Student: The target is dethiobiotin synthetase from Actinomycetes, and the binder is a nanobody.

Target sequence: MSAYQVAVCGPRDCTDLDAAHAREVGRLLARAGATVLCGGGTGVMAAVAEGASRAGGLVIGVRPDTDRSTACTGLSAVLYTGMGEARNAILVSSADAVIVIGGSWGTLSELALAQRRGGIPVVSLGGWRILDVEGRPIDAAVAVTDPAAAVEVALRDV

Starting nanobody: QVQLVESGGGLVQPGGSLRLSCAASGFTISEYFMTWVRQAPGKGPEWIATIYTSGSTRYADSTKGRFTISRDNAKNTLYLQMTSLKPEDTALYYCARVGVSRGGRFYAQYRGPGTQVTVSS

Predicted starting complex, target first:
Amino acid sequence: MSAYQVAVCGPRDCTDLDAAHAREVGRLLARAGATVLCGGGTGVMAAVAEGASRAGGLVIGVRPDTDRSTACTGLSAVLYTGMGEARNAILVSSADAVIVIGGSWGTLSELALAQRRGGIPVVSLGGWRILDVEGRPIDAAVAVTDPAAAVEVALRDV
Amino acid sequence: QVQLVESGGGLVQPGGSLRLSCAASGFTISEYFMTWVRQAPGKGPEWIATIYTSGSTRYADSTKGRFTISRDNAKNTLYLQMTSLKPEDTALYYCARVGVSRGGRFYAQYRGPGTQVTVSS
């Protein structure tokens, strides 16, 4: 039986609030039976893996390198791709939904890939906004303010 | 240990109302997606309503506008308020704690034994 897979993306250097949000998102996704996909590094990636694994969830890390020492704890399985930032396409393509927590250039690349792919929910919890030259928002991510809302939007497919 | 126990069913006339309760133990209902499902004899299960962890709700078209799902987190109890009942609402009603599968369909992680609702003259 294929599980509903949610990619959770966010900066490797994150705020305490982003980390707390990521832990709660991980916990709620695990409780709903979703598989969590993450980059398996530090910051948001580590926090979501911690929250999901503590709740008994399945967490798959997709690492940019081949160095097995770099993966965070809490991962059920780890893919060491050696692809660098190109691994972000694996995360996004494998997801039934994408949750972005906080902001960085790396996180923005994952948001952009999700938007170009289309056809799945994309949620922003405290993330960057993308504006055109006229100052108008151009990203289509659903902006939310709390973890429960993020998980509801990501999992509401009916 | 997880338990769900429904109550409040019974015999009611067409046009009547009932409030079903689902007492949960062994987990906190506000941390899970919770649903009501019904099953008439000889038919498959029919999803009725879901309440999400955020507190927002969704309803099946067949009961939208007539049934209301709610919860009392302090009592750890889920409710289904049913109004304008019709004979075709006759079924065994269950609450369930659910997860989501690929394609966004819900599956029951745990179900209660159900409470019978019979709508007849």

Where do they meet?

Tutor: The site spans the target's helices around Arg31 and Glu152, plus both ends of its chain. Numbering runs sequentially along each chain, without an antibody scheme. Every structure here, and every rise or fall in ranking, is computed rather than measured.

Student: What happens in the first step, E31W?

Tutor: It ranks far lower than the start, which remains the template, our best design so far. Glu31 in CDR1 forms salt bridges with the target's Arg27 and Arg31. Tryptophan adds bulk and removes the charge, which may be why the nanobody can no longer be placed reliably.

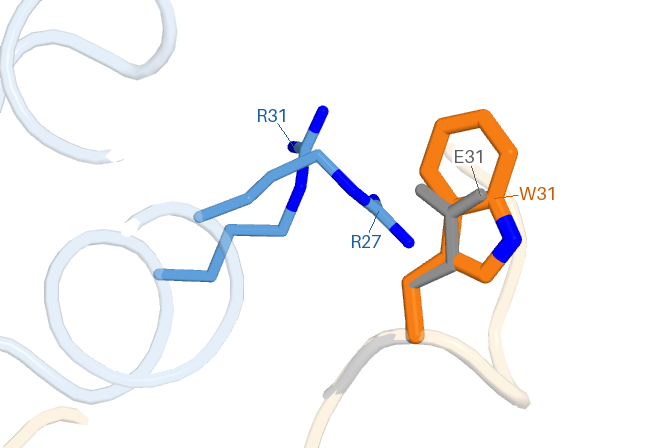
E31W is overlaid on the template's pose, with the old side chain gray, the new one orange and target Arg27 and Arg31 blue. The close-ups each come from a single predicted structure, whose polar contacts are dashed; some don't hold up in repeat predictions, and the text doesn't count them.

Student: And E31D/F106H?

Tutor: The pair ranks higher and becomes the template. The shorter Asp31 keeps the salt bridge to target Arg27, loses the one to Arg31 and rests against Leu28. In CDR3, Phe106 has no stable contact, whereas His106 hydrogen-bonds to the target backbone at Leu155 and Asp157 and lies against Arg156 and Asp157. Either mutation, or both, could account for the gain.

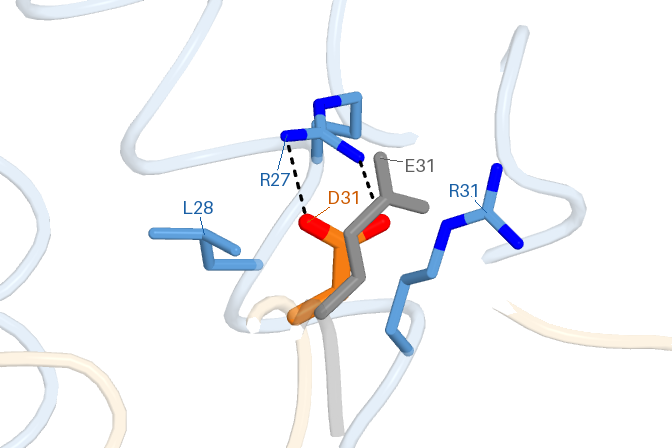
E31D is shown with target Arg27, Leu28 and Arg31.

Student: What does F33W do?

Tutor: By the model, it is far less likely to bind. Like Phe33 in CDR1, tryptophan sits against target Glu152 and Leu155. Binder Gln109 gains a hydrogen bond, but Asp31 leaves target Leu28, and binder Thr53 loses its hold on target Ala148. The larger ring may push its neighbours out of position.

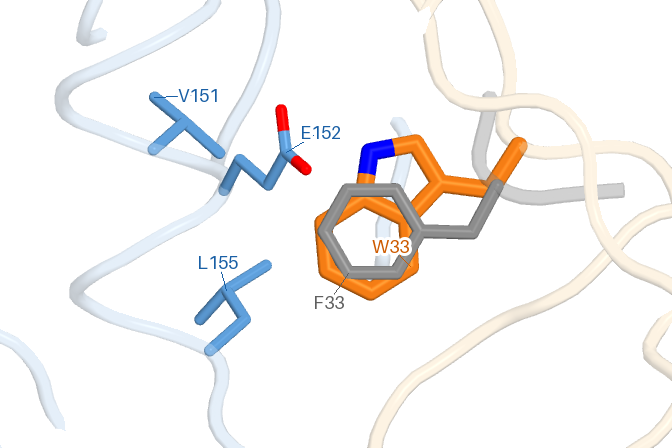
F33W appears beside target Val151, Glu152 and Leu155.

Student: How about H106Y?

Tutor: This ranks higher and is carried forward. Tyrosine keeps histidine's hydrogen bond to the target backbone at Leu155, moves the other from Asp157 to Arg156, and lies along Leu155, Arg156 and Val158. Binder Gln109 also bonds to the backbone of target Arg31. A longer aromatic side chain with a polar tip seems to suit this tail.

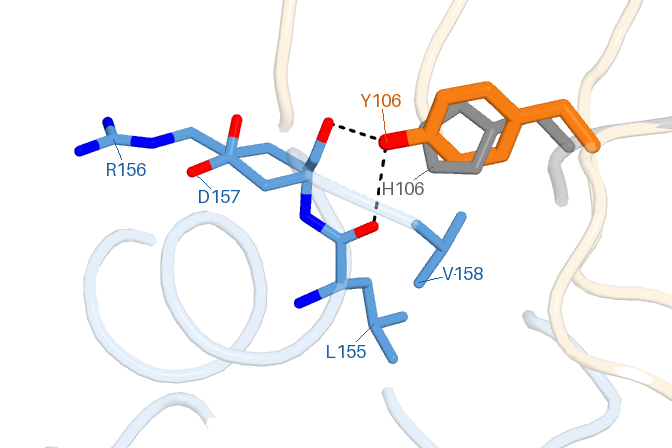
H106Y is drawn with target Leu155, Arg156, Asp157 and Val158.

Student: Where does G103D land?

Tutor: Far lower than the template. Gly103 in CDR3 only grazes target Ser2, and aspartate finds no lasting partner. The contacts don't explain the drop, though the loop may need glycine's backbone freedom.

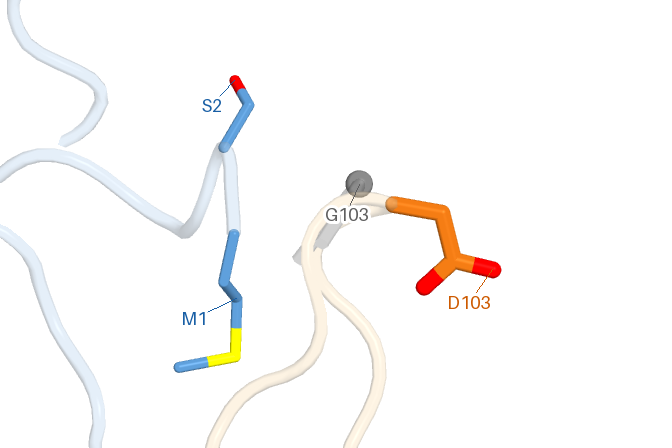
G103D is shown with target Met1 and Ser2.

Student: What about S54N?

Tutor: The model makes binding far less likely. Ser54 in CDR2 nestles against target Ala149 and hydrogen-bonds to Glu152, while the variant has no dependable pose. Asparagine can also donate hydrogen bonds, so size or geometry is the likelier problem.

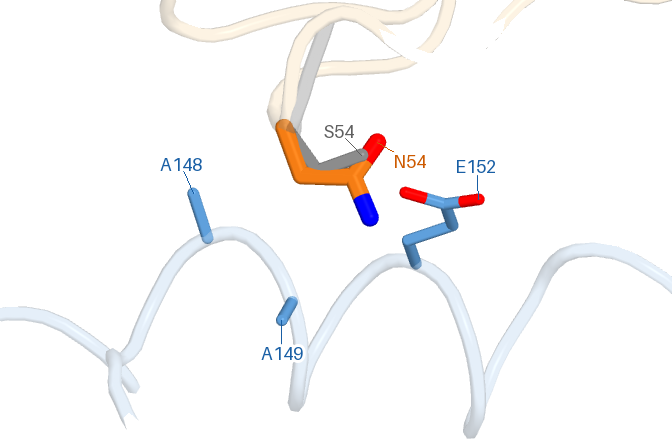
S54N is overlaid on the template's pose near target Ala148, Ala149 and Glu152.

Student: And T53L/Q109V together?

Tutor: They rank far lower, leaving the complex uncertain. In the template, Thr53 of CDR2 touches target Ala148 and bonds to its backbone, and Gln109 of CDR3 bonds to the backbone of target Arg31. Neither new side chain can form hydrogen bonds, a plausible cause, but their effects can't be separated.

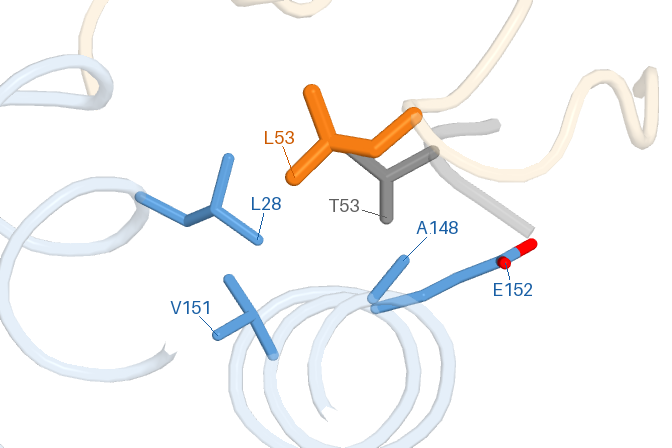
T53L is pictured with target Leu28, Ala148, Val151 and Glu152.

Student: How does D31E/Y52W fare?

Tutor: It ranks far lower. Glu31 bridges to both target Arg27 and Arg31, where Asp31 bridges only to Arg27 and touches Leu28. In CDR2, Trp52 adds target Leu155 to tyrosine's contacts with Glu152 and Arg156. CDR3 gains contacts too, but binder Phe33 loses target Glu152, and binder Thr53 loses target Ala148. Those losses may outweigh the gains, though neither mutation can be blamed alone.

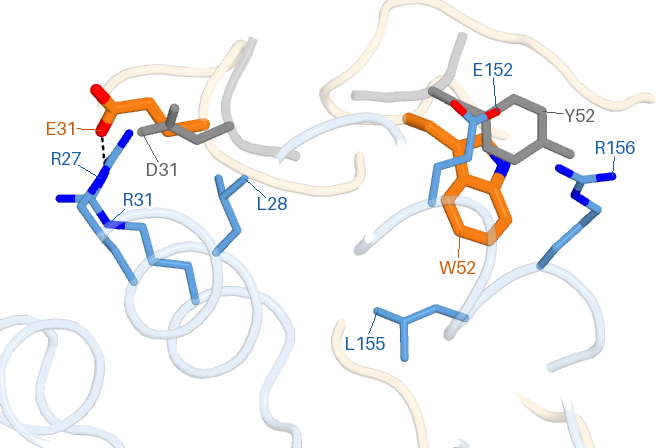
D31E/Y52W is shown with target Arg27, Leu28, Arg31, Glu152, Leu155 and Arg156.

Student: What comes of V100M?

Tutor: Binding is far less likely, by the model. Val100 in CDR3 fits against target Tyr4 and Leu155, and its backbone hydrogen-bonds to that of target Ala32. Methionine yields no trustworthy arrangement. It is also hydrophobic, so valine's compact shape probably matters.

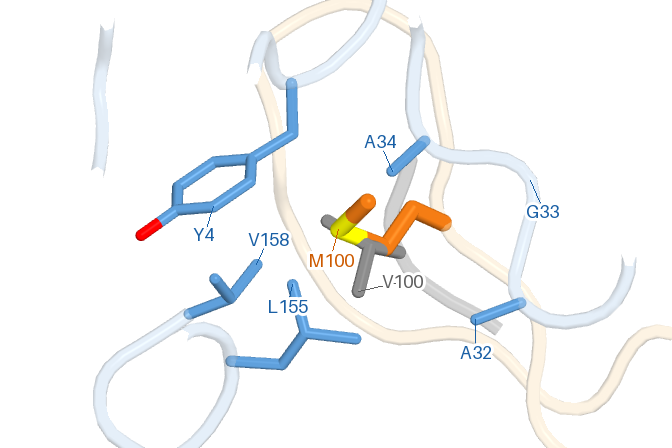
V100M appears among target Tyr4, Ala32, Ala34, Leu155 and Val158.

Student: And Y52R?

Tutor: That ranks far lower, with no settled pose. Tyr52 lies against target Glu152 and Arg156. Arginine might pair with the glutamate, but it gives up the ring and would bring positive charge near Arg156, which may cost more.

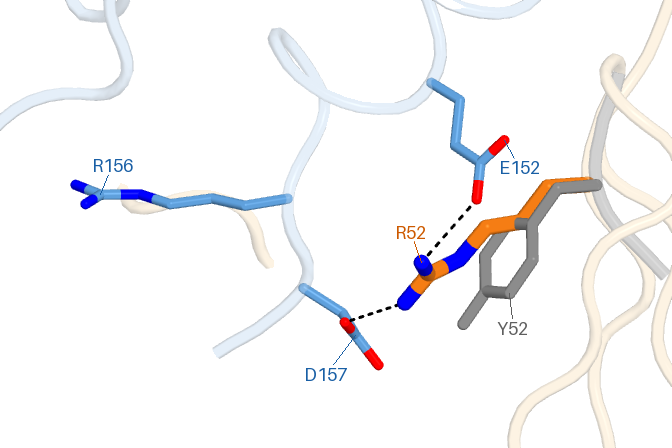
Y52R is drawn with target Glu152, Arg156 and Asp157.

Student: What does F33I change?

Tutor: It ranks lower. Phe33 in this template contacts target Glu152, Leu155 and Arg156, whereas isoleucine only brushes Ala32 and Leu155. Despite some new contacts elsewhere, binder Asp31 and Thr53 let go of target Leu28 and Ala148. Isoleucine probably fills the space less well than a flat ring.

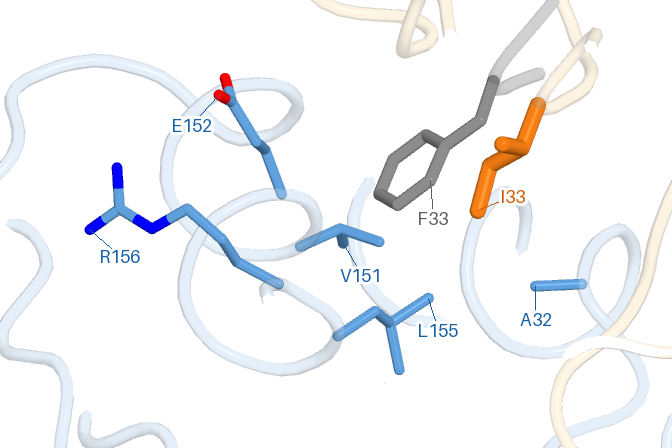
F33I is shown with target Ala32, Val151, Glu152, Leu155 and Arg156.

Student: How does S54I compare?

Tutor: It is far less likely to bind, by the model, and its placement is unclear. Isoleucine lacks the hydroxyl that serine offers target Glu152. Taken with asparagine's result, this suggests little room beside target Ala149.

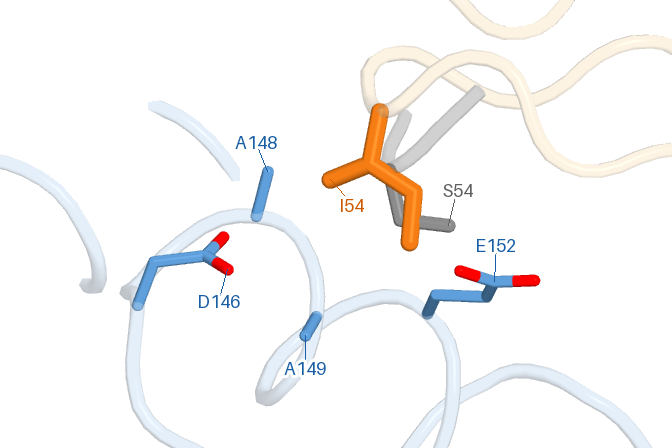
S54I appears with target Asp146, Ala148, Ala149 and Glu152.

Student: And F33D?

Tutor: It ranks far lower and gives no convincing complex. The ring resting on target Glu152, Leu155 and Arg156 is gone, and a negative charge probably sits poorly between a glutamate and a leucine.

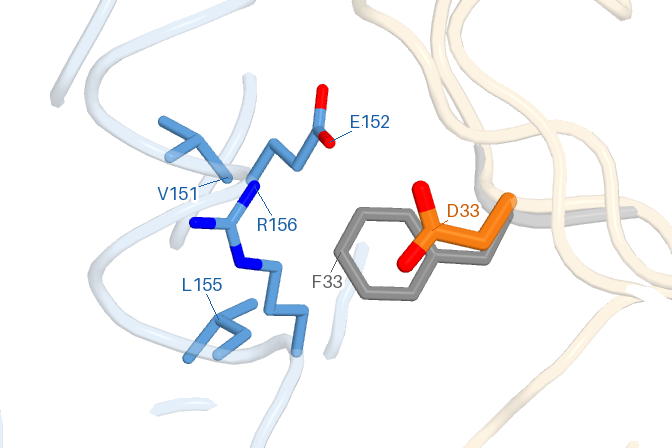
F33D is overlaid on the template's pose with target Val151, Glu152, Leu155 and Arg156.

Student: What happens with V100W/R102V?

Tutor: This step ranks far lower, and the nanobody's position is unresolved. In the template's CDR3, Val100 sits against target Tyr4 and Leu155, and Arg102 against target Ser2. Crowding by tryptophan would fit the methionine result, but losing the arginine may also contribute.

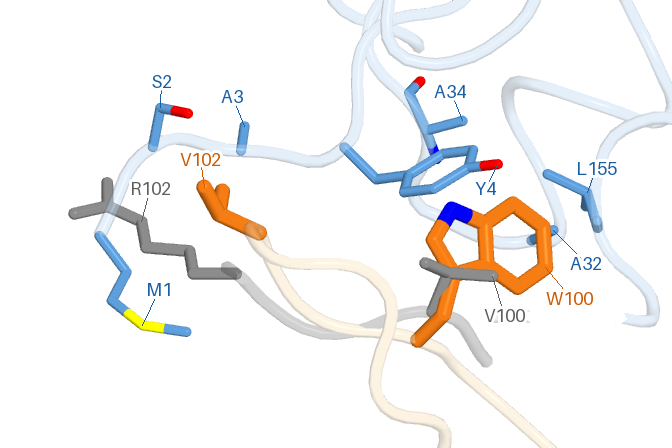
V100W/R102V is overlaid on the template's pose near target Ser2, Tyr4, Ala32 and Leu155.

Student: What about T53S?

Tutor: By the model, it is less likely to bind. Serine keeps a hydroxyl, yet only skims target Leu28 and Ala148, without threonine's bond to the Ala148 backbone. Binder Asp31 and Phe33 also lose target Leu28 and Glu152, although other contacts form. Threonine's methyl group may hold the hydroxyl in position.

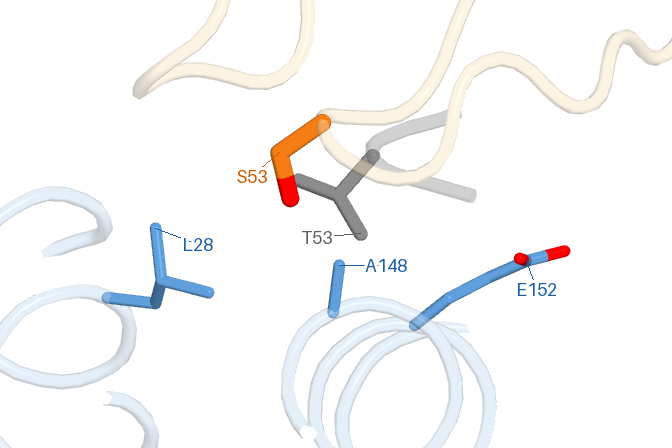
T53S is pictured beside target Leu28, Ala148 and Glu152.

Student: And S101R?

Tutor: It ranks higher and becomes the template. Ser101 in CDR3 hardly reaches target Tyr4, and arginine only grazes Ser2 and Tyr4. Its neighbour Arg102, however, gains a backbone-to-backbone hydrogen bond with target Ser2 and a salt bridge with Asp96. The benefit looks indirect, perhaps through a shift in the loop.

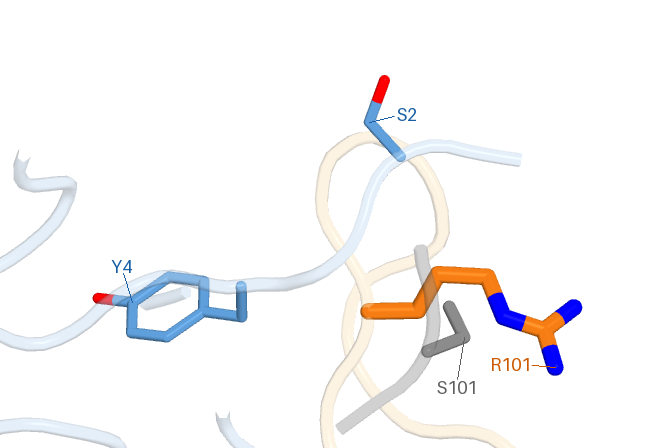
S101R is shown with target Ser2 and Tyr4.

Student: How does Y52N/Y106M do?

Tutor: It ranks far lower. Asn52 trades tyrosine's packing against target Glu152 and Arg156 for a hydrogen bond to Glu152 and contact with Ala148. Met106 keeps only target Val158, losing the bonds to the tail's backbone. Binder Phe33 and Thr53 also rearrange their contacts. Removing both rings probably loosens the modelled grip, but each one's share is unknown.

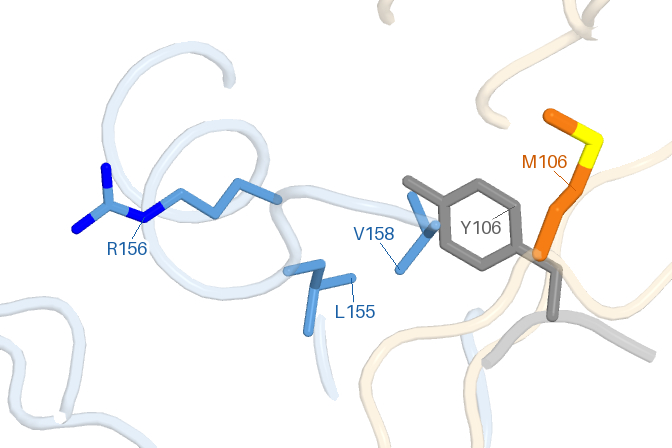
Y106M is drawn with target Leu155, Arg156 and Val158.

Student: Which design comes out best overall?

Tutor: The one carrying E31D/S101R/F106Y, which ranks far higher than the start and has a confidently predicted interface.

Its sequence: QVQLVESGGGLVQPGGSLRLSCAASGFTISDYFMTWVRQAPGKGPEWIATIYTSGSTRYADSTKGRFTISRDNAKNTLYLQMTSLKPEDTALYYCARVGVRRGGRYYAQYRGPGTQVTVSS

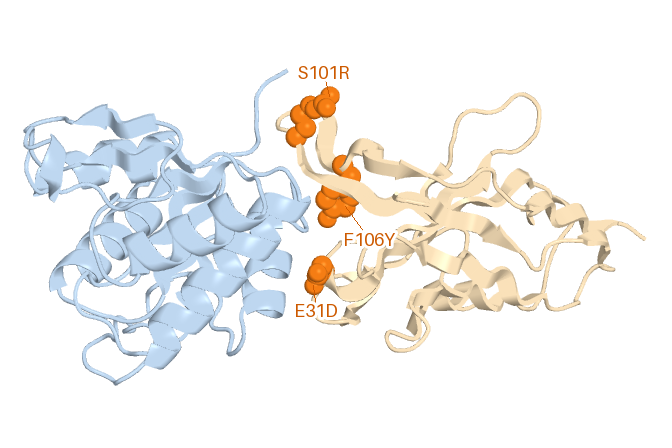
The final complex shows the target in pale blue and the binder in pale orange, with side chains that differ from the start as orange spheres.

Student: So what does this target want from a binder?

Tutor: The predictions favor a closely fitted centre, with binder Phe33 and Tyr52 laying rings over target Glu152, Leu155 and Arg156, and compact binder Val100 against target Tyr4 and Leu155. In CDR2 they favor small hydroxyl side chains, with Thr53 bonding to the backbone of target Ala148, and Ser54 and the unvaried Ser56 to target Glu152.

Around that centre, the preferred binder has aspartate at 31 facing target Arg27 and Arg31, and tyrosine at 106 bonding to the target's tail. It keeps Gly103 and carries arginines at 101 and 102, the latter reaching target Asp96.

The predictions argue against extra bulk at binder positions 33, 54 and 100, an acid at 33 or 103, and arginine at 52. Even trimming the binder's Phe33 or Thr53 lowers the ranking, so shape appears to matter as much as chemical class.